# Designing a minibinder against a glycosyltransferase 2-like domain

The target is a glycosyltransferase 2-like domain-containing protein.

Target sequence: MARGDFVAILNSDDIYTLNRLDRLVAMQKETGAQCLFTDVVPISDSGAEFVVPAFGWNLWHQKNRNFYAQCGDLYTAFLKGNFMVTTSNLFMTAQAVQKVGKFCSLCYLHDYDFIFRMMLAFPGQVHYLQDEKLLYYRIHDGNTLGEAFPISVFA

Starting binder: DLVDELDDEIRQILRDLGFDDDDEGESAEDVFRLLRLRLRAAIRFHRRRKRDPSLPLDGPDLDPTASERHKKAFQAVFRLARDAVAR

Folding the sequences together gives this model.
């Protein structure tokens, strides 16, 4: 069990920006959200950013972000696709982790299930930091079931 | 509750697509629960779309690496919700 005010998750393949945790703590205090996530930057195995807009993953990600902008709520937006992308993008209160519980036994969809359960448990208390790219998401040929490590954050 | 009335239809989707038994780290019951959550969201969406037809969603647009049977399951649930709301 994490002993901090907040719980973050970091998969071994992914990288936080230097300011990610400070920004998320500040936004949580401002909004009172139980769960927060941000936009991401896709990177190669070597860490190079995939910046070309016509790259298929970038097109998919942008389509999902555009749909959120059009519909105005996360519950509807997540019906289209999991634009949170990865469990590394989760930043949660200890209360939220306790109430929602464990990831379930799904192949690569456990984070998608988790975010739906989070939105159900805490309606209106999942906050998306739109246009803030605070996470580097590594894309490679490997399985998306890489190891995840919870990180306690004290505020 | 409309979601509860459609449990048999969700279980038929699971059978049709091969999700009716546990499989290599994926629980059939957890897939069922996920499809119920998605059905609830899709019903809410289709009701909203009747009031605001400009919303441009024809179905899920999952990550390109997602398996075909998961894509098919989510699309089937989206259509099930559409049909249920249309009645």
């Amino acid at each position: 069990m994490a002993r901090g005010d907040f719980v973050a998750i970091l998969n071994s393949d992914d990288i936080y920006t230097l300011n990610r945790l400070d920004r998320l703590v500040a936004m949580q205090k401002e909004t009172g959200a139980q769960c927060l996530f941000t936009d991401v930057v896709p990177i190669s195995d070597s860490g190079a950013e995939f910046v070309v807009p016509a790259f298929g993953w970038n097109l998919w990600h942008q389509k999902n972000r555009n749909f959120y902008a059009q519909c105005g709520d996360l519950y509807t937006a997540f019906l289209k696709g999991n634009f949170m992308v990865t469990t590394s993008n989760l930043f949660m209160t200890a209360q939220a982790v306790q109430k929602v519980g464990k990831f379930c036994s799904l192949c690569y969809l456990h984070d998608y299930d988790f975010i739906f359960r989070m939105m159900l448990a805490f309606p209106g208390q999942v906050h998306y930091l739109q246009d803030e790219k605070l996470l580097y998401y590594r894309i490679h040929d490997g399985n998306t079931l890489g190891e995840a490590f919870p990180i306690s954050v004290f505020a | 509750d409309l979601v509860d009335e459609l449990d048999d239809e969700i279980r038929q989707i699971l059978r049709d697509l091969g999700f009716d038994d546990d499989d290599e780290g994926e629980s059939a019951e957890d897939v069922f629960r996920l499809l119920r959550l998605r059905l609830r969201a899709a019903i809410r969406f289709h009701r909203r779309r009747k009031r605001d037809p400009s919303l441009p969603l024809d179905g899920p647009d999952l990550d390109p690496t997602a398996s075909e049977r998961h894509k098919k399951a989510f699309q089937a649930v989206f259509r099930l919700a559409r049909d249920a709301v249309a009645r």

None of these binders was made or assayed, so all structures and binding effects are predictions.

## The binder's loop between helices 2 and 3

The first candidate changes aspartate 61 to asparagine, and its predicted affinity probably stays level with the baseline, our best design so far. The amide adds hydrogen bonding to target Asn64, but binder Leu57 loses its packing, which may cancel the benefit. Asp61 stays.

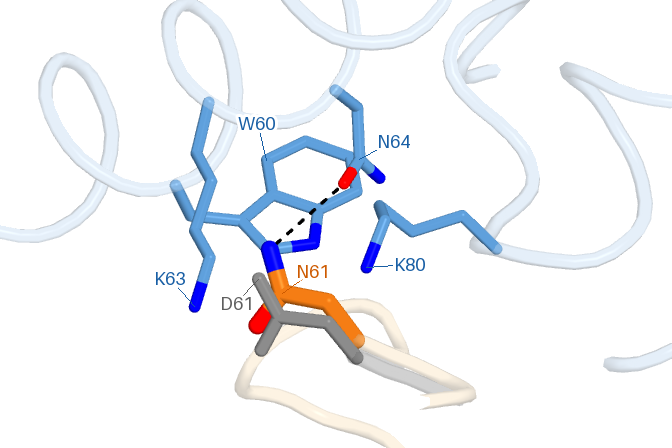
Aspartate 61 to asparagine (old side chain gray, new orange), with target Trp60, Lys63, Asn64 and Lys80 in blue. Throughout, dashed lines are the polar contacts of just the one model drawn; only those that persist from model to model count as bonds in the text.

Relative to the baseline, proline 60 to isoleucine makes the modelled interaction neither stronger nor weaker. Isoleucine rests against target Leu79, which proline only grazes, but binder Leu57 again loses its contacts.

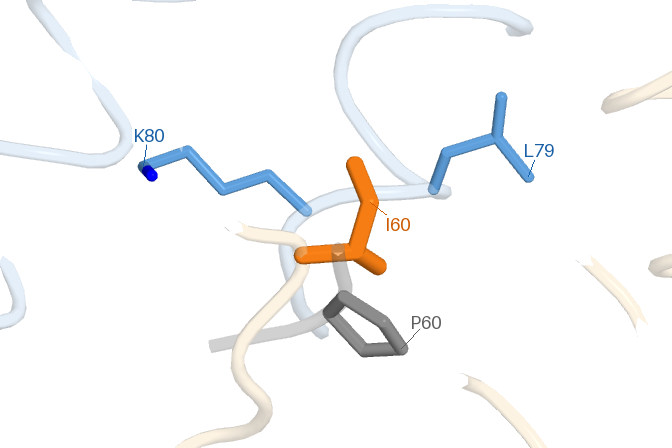
Proline 60 to isoleucine, with target Leu79 and Lys80.

Proline 60 to alanine brings no predicted gain or loss. The small methyl group finds no lasting partner, suggesting that this side chain contributes little. Pro60 stays.

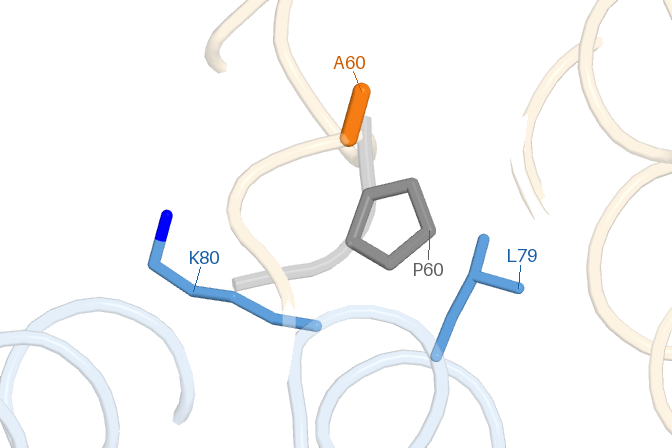
Proline 60 to alanine, with target Leu79 and Lys80.

Changing leucine 55 to methionine and proline 64 to isoleucine leaves computed affinity about the same. The longer methionine reaches target Phe67 as well as Cys71, while position 64 lets go of target Trp60. Neither substitution is kept.

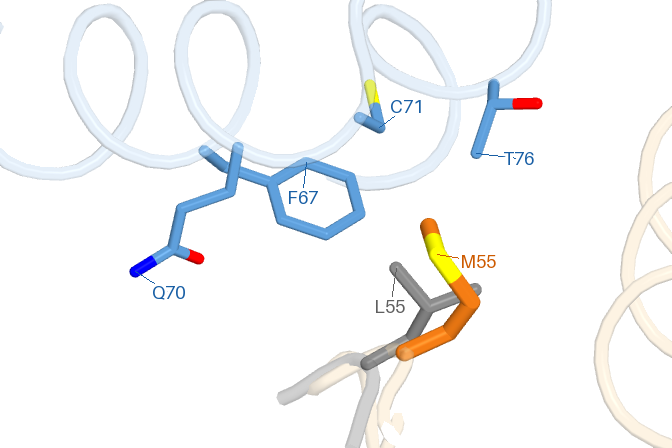
Leucine 55 to methionine, with target Phe67, Gln70, Cys71 and Thr76.

## Helix 2 and its flanking loops

With aspartate 30 to tyrosine and aspartate 61 to phenylalanine, expected affinity sinks far below the baseline. In helix 2, Asp30 hydrogen-bonds to the backbone of target Ser105 and sits against Cys104 and Leu106. The bulky tyrosine does neither, and binder Glu26 and Ser27 also lose hold of that target loop. Phe61 gains packing but gives up backbone hydrogen bonds to target Trp60 and Lys80, so either substitution could be responsible.

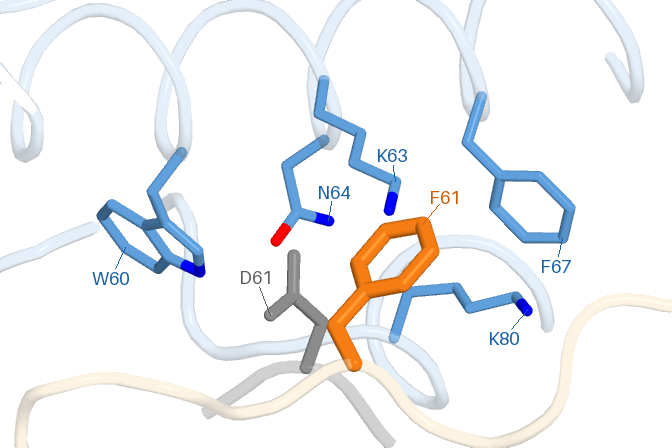
Aspartate 61 to phenylalanine, with target Trp60, Lys63, Asn64, Phe67 and Lys80.

Glutamate 26 to glutamine plus aspartate 61 to histidine makes the predicted interaction much weaker than the baseline's. Gln26 loses the hydrogen bond to the backbone of target Cys107, while His61 preserves the aspartate's contacts. Removing a negative charge beside target Lys80 might matter, but Asn61 is tolerated, so that alone cannot explain the drop.

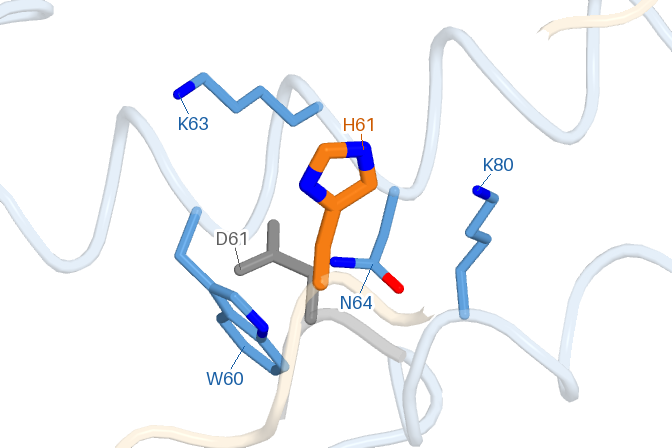
Aspartate 61 to histidine, with target Trp60, Lys63, Asn64 and Lys80.

Alanine 41 to glycine with proline 56 to glutamate is a predicted draw, so the baseline stands. Helix position 41 loosens from target Tyr75, and loop position 56 from target Phe67 and Gln70. Those small nonpolar contacts appear dispensable here.

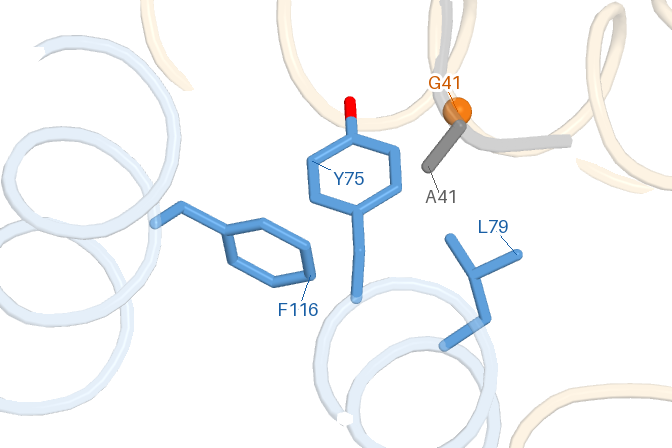
Alanine 41 to glycine, with target Tyr75, Leu79 and Phe116.

## The hydrophobic faces of helices 2 and 3

Changing glycine 25 to valine and phenylalanine 78 to histidine decreases computed affinity. The more polar His78 loses the phenylalanine's contact with target Leu79. Val25 remains peripheral, but its neighbours Glu26 and Ser27 lose their hydrogen bonds to the target, perhaps because valine restricts the loop. Both substitutions are discarded.

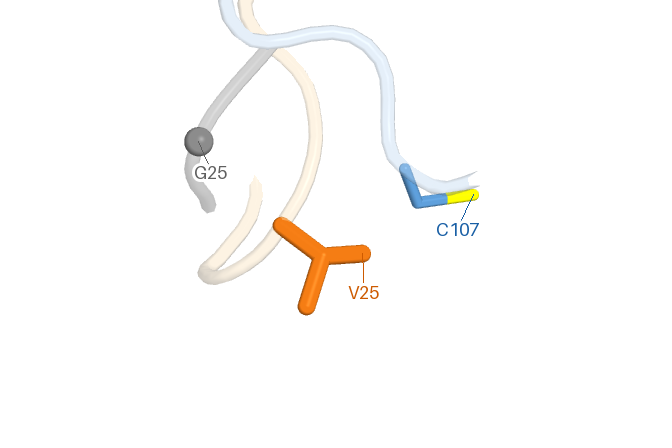
Glycine 25 to valine, with target Cys107.

With leucine 34 to isoleucine and phenylalanine 45 to tryptophan, predicted affinity falls far below the baseline. Ile34 trades target Leu109 for Leu106, Tyr112 and Phe116, and Trp45 adds target Phe67, while binder Ser27, Val31 and Leu57 lose contacts. Branching near the backbone or a larger ring may seat helix 2 less well, despite the added packing.

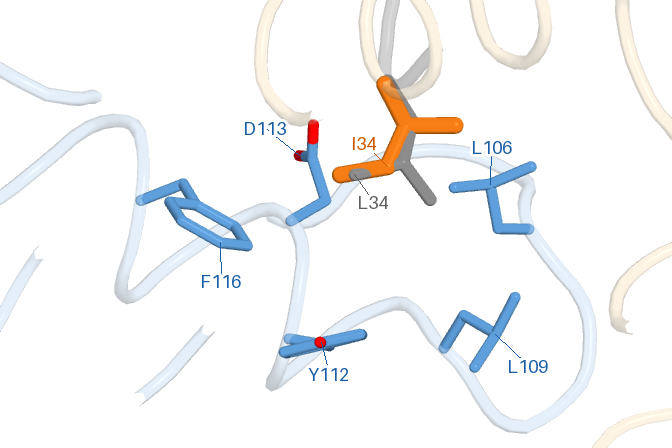
Leucine 34 to isoleucine, with target Leu106, Leu109, Tyr112, Asp113 and Phe116.

Against the baseline, phenylalanine 74 to tyrosine plus phenylalanine 78 to arginine makes the modelled interaction far weaker. The original helix 3 rings cover target Leu109, Tyr112 and Leu79, a greasy surface where a hydroxyl or a charge could be costly to bury. That is conjecture, because this candidate cannot be placed reliably on the target.

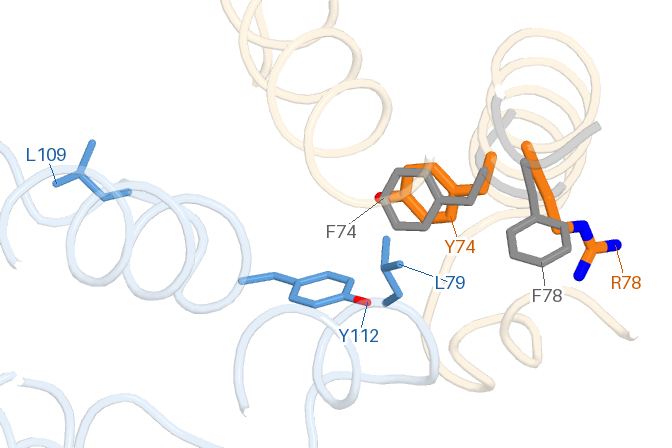
Phenylalanine 74 to tyrosine and phenylalanine 78 to arginine, with target Leu79, Leu109 and Tyr112.

## Around target Phe67, Tyr112 and Leu106

Proline 56 to valine is a keeper, predicted to bind better, and becomes the baseline. Valine only brushes target Phe67, and binder Leu55 takes over the contact with target Gln70. Several other contacts disappear, so the gain has no clear structural explanation. Simply removing proline may not be enough, since the Glu56 candidate shows no gain.

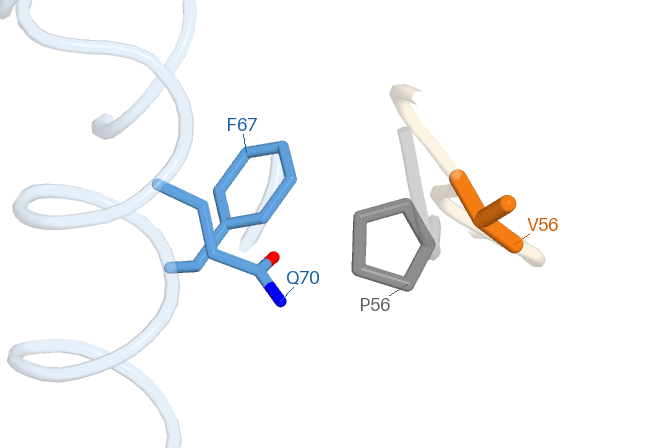
Proline 56 to valine, with target Phe67 and Gln70.

On this new baseline, alanine 42 to serine with phenylalanine 74 to glutamate does not appreciably alter predicted affinity, and neither is kept. Ser42 loosens from target Leu79, and Glu74 from target Leu109 and Tyr112, but binder Arg38 gains packing that may compensate. This tolerance at 74 hints, without proof, that Arg78 drives the earlier helix 3 loss.

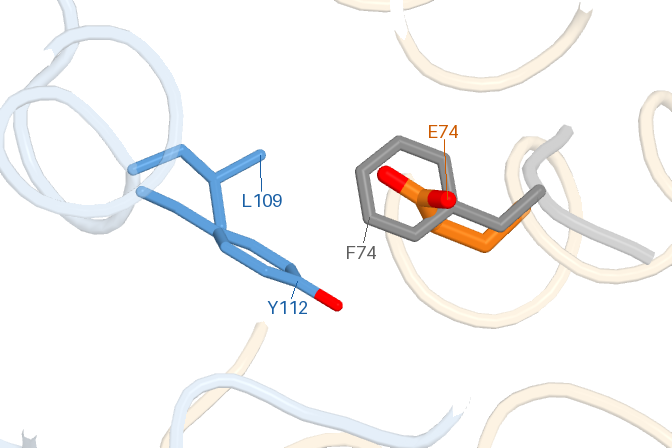
Phenylalanine 74 to glutamate, with target Leu109 and Tyr112.

With glutamate 26 to glutamine and leucine 62 to glutamate, computed affinity probably stays level, leaving the baseline unchanged. Loop residue 62 swaps packing against target Tyr112 for a salt bridge with target Lys63, while Gln26 eases off target Leu106. Exposed salt bridges often earn little because water competes for both charges.

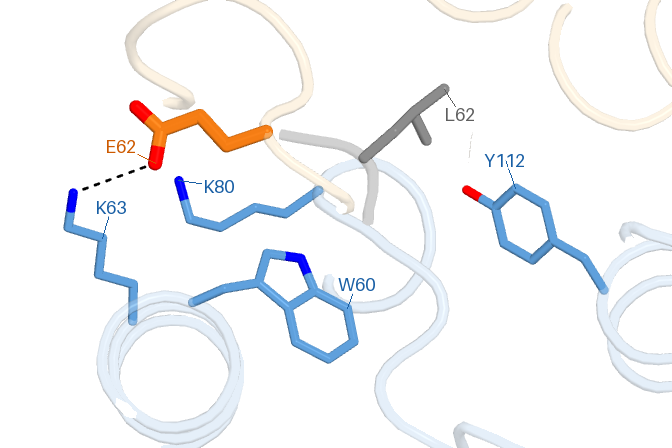
Leucine 62 to glutamate, with target Trp60, Lys63, Lys80 and Tyr112.

Relative to the baseline, arginine 38 to tyrosine plus glycine 59 to tyrosine makes the predicted interaction stronger, and both carry forward. In helix 2, Tyr38 gives up arginine's hydrogen bond to target Tyr112 but keeps the one to the Leu79 backbone, and lays its ring against Leu79, Tyr112 and Phe116. An aromatic hydrogen-bond donor plausibly suits this nonpolar patch better than a charged one. Tyr59 has no stable target contact, though it could contribute by shaping its loop.

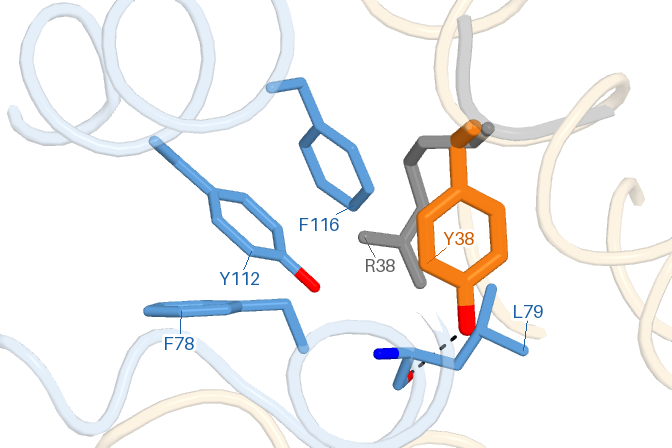
Arginine 38 to tyrosine, with target Phe78, Leu79, Tyr112 and Phe116.

The candidate with valine 31 to leucine and phenylalanine 32 to tyrosine is expected to bind better, so both helix 2 substitutions stay. Their own contacts don't explain it: Leu31 touches target Leu106 less than valine does, and neither ring at 32 engages the target. The effect may be indirect, as binder Ser27 regains its backbone pairing with target Ser105 and binder Asp61 forms a salt bridge with target Lys80.

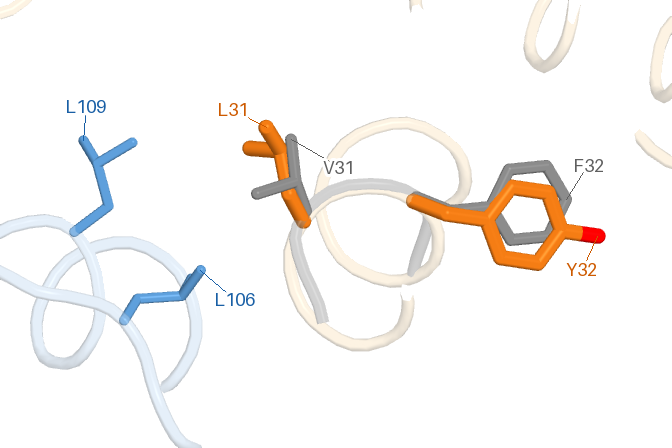
Valine 31 to leucine and phenylalanine 32 to tyrosine, with target Leu106 and Leu109.

## The whole interface

The best design combines Leu31, Tyr32, Tyr38, Val56 and Tyr59. It is predicted to bind far better than the starting binder, with a confidently modelled interface.

Final sequence: DLVDELDDEIRQILRDLGFDDDDEGESAEDLYRLLRLYLRAAIRFHRRRKRDPSLVLDYPDLDPTASERHKKAFQAVFRLARDAVAR

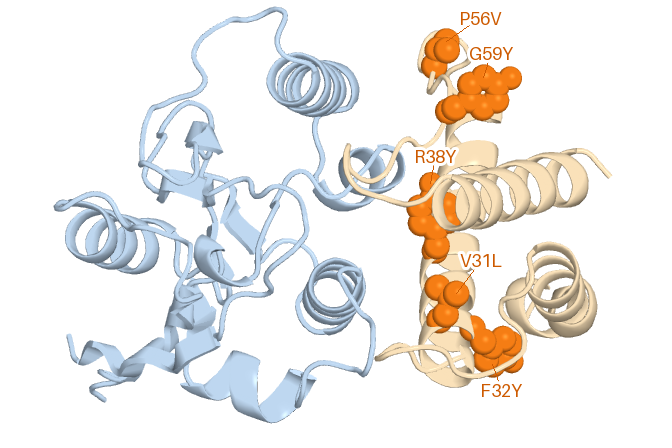
The final complex, with the target pale blue, the binder pale orange and the substituted side chains as orange spheres.

The predictions favor a hydrophobic centre on helix 2: leucines at 34 and 37, an aromatic donor at 38 and phenylalanine at 45, together covering target Leu79, Leu109, Tyr112 and Phe116. Polar residues hold the edges. Binder Arg44 and Arg48 pair with target Asp73, binder Asp30 bonds to the target's Ser105 backbone, and a compact aspartate or asparagine at binder position 61 sits beside target Trp60 and Lys80.

Elsewhere in the binder, they favor valine at 56 and retaining phenylalanine at 78, while position 60 is permissive. They argue against rings at 30 or 61, histidine or arginine at 78, valine at 25, and Ile34 combined with Trp45. Each of those warnings comes from paired substitutions, so the individual blame remains uncertain.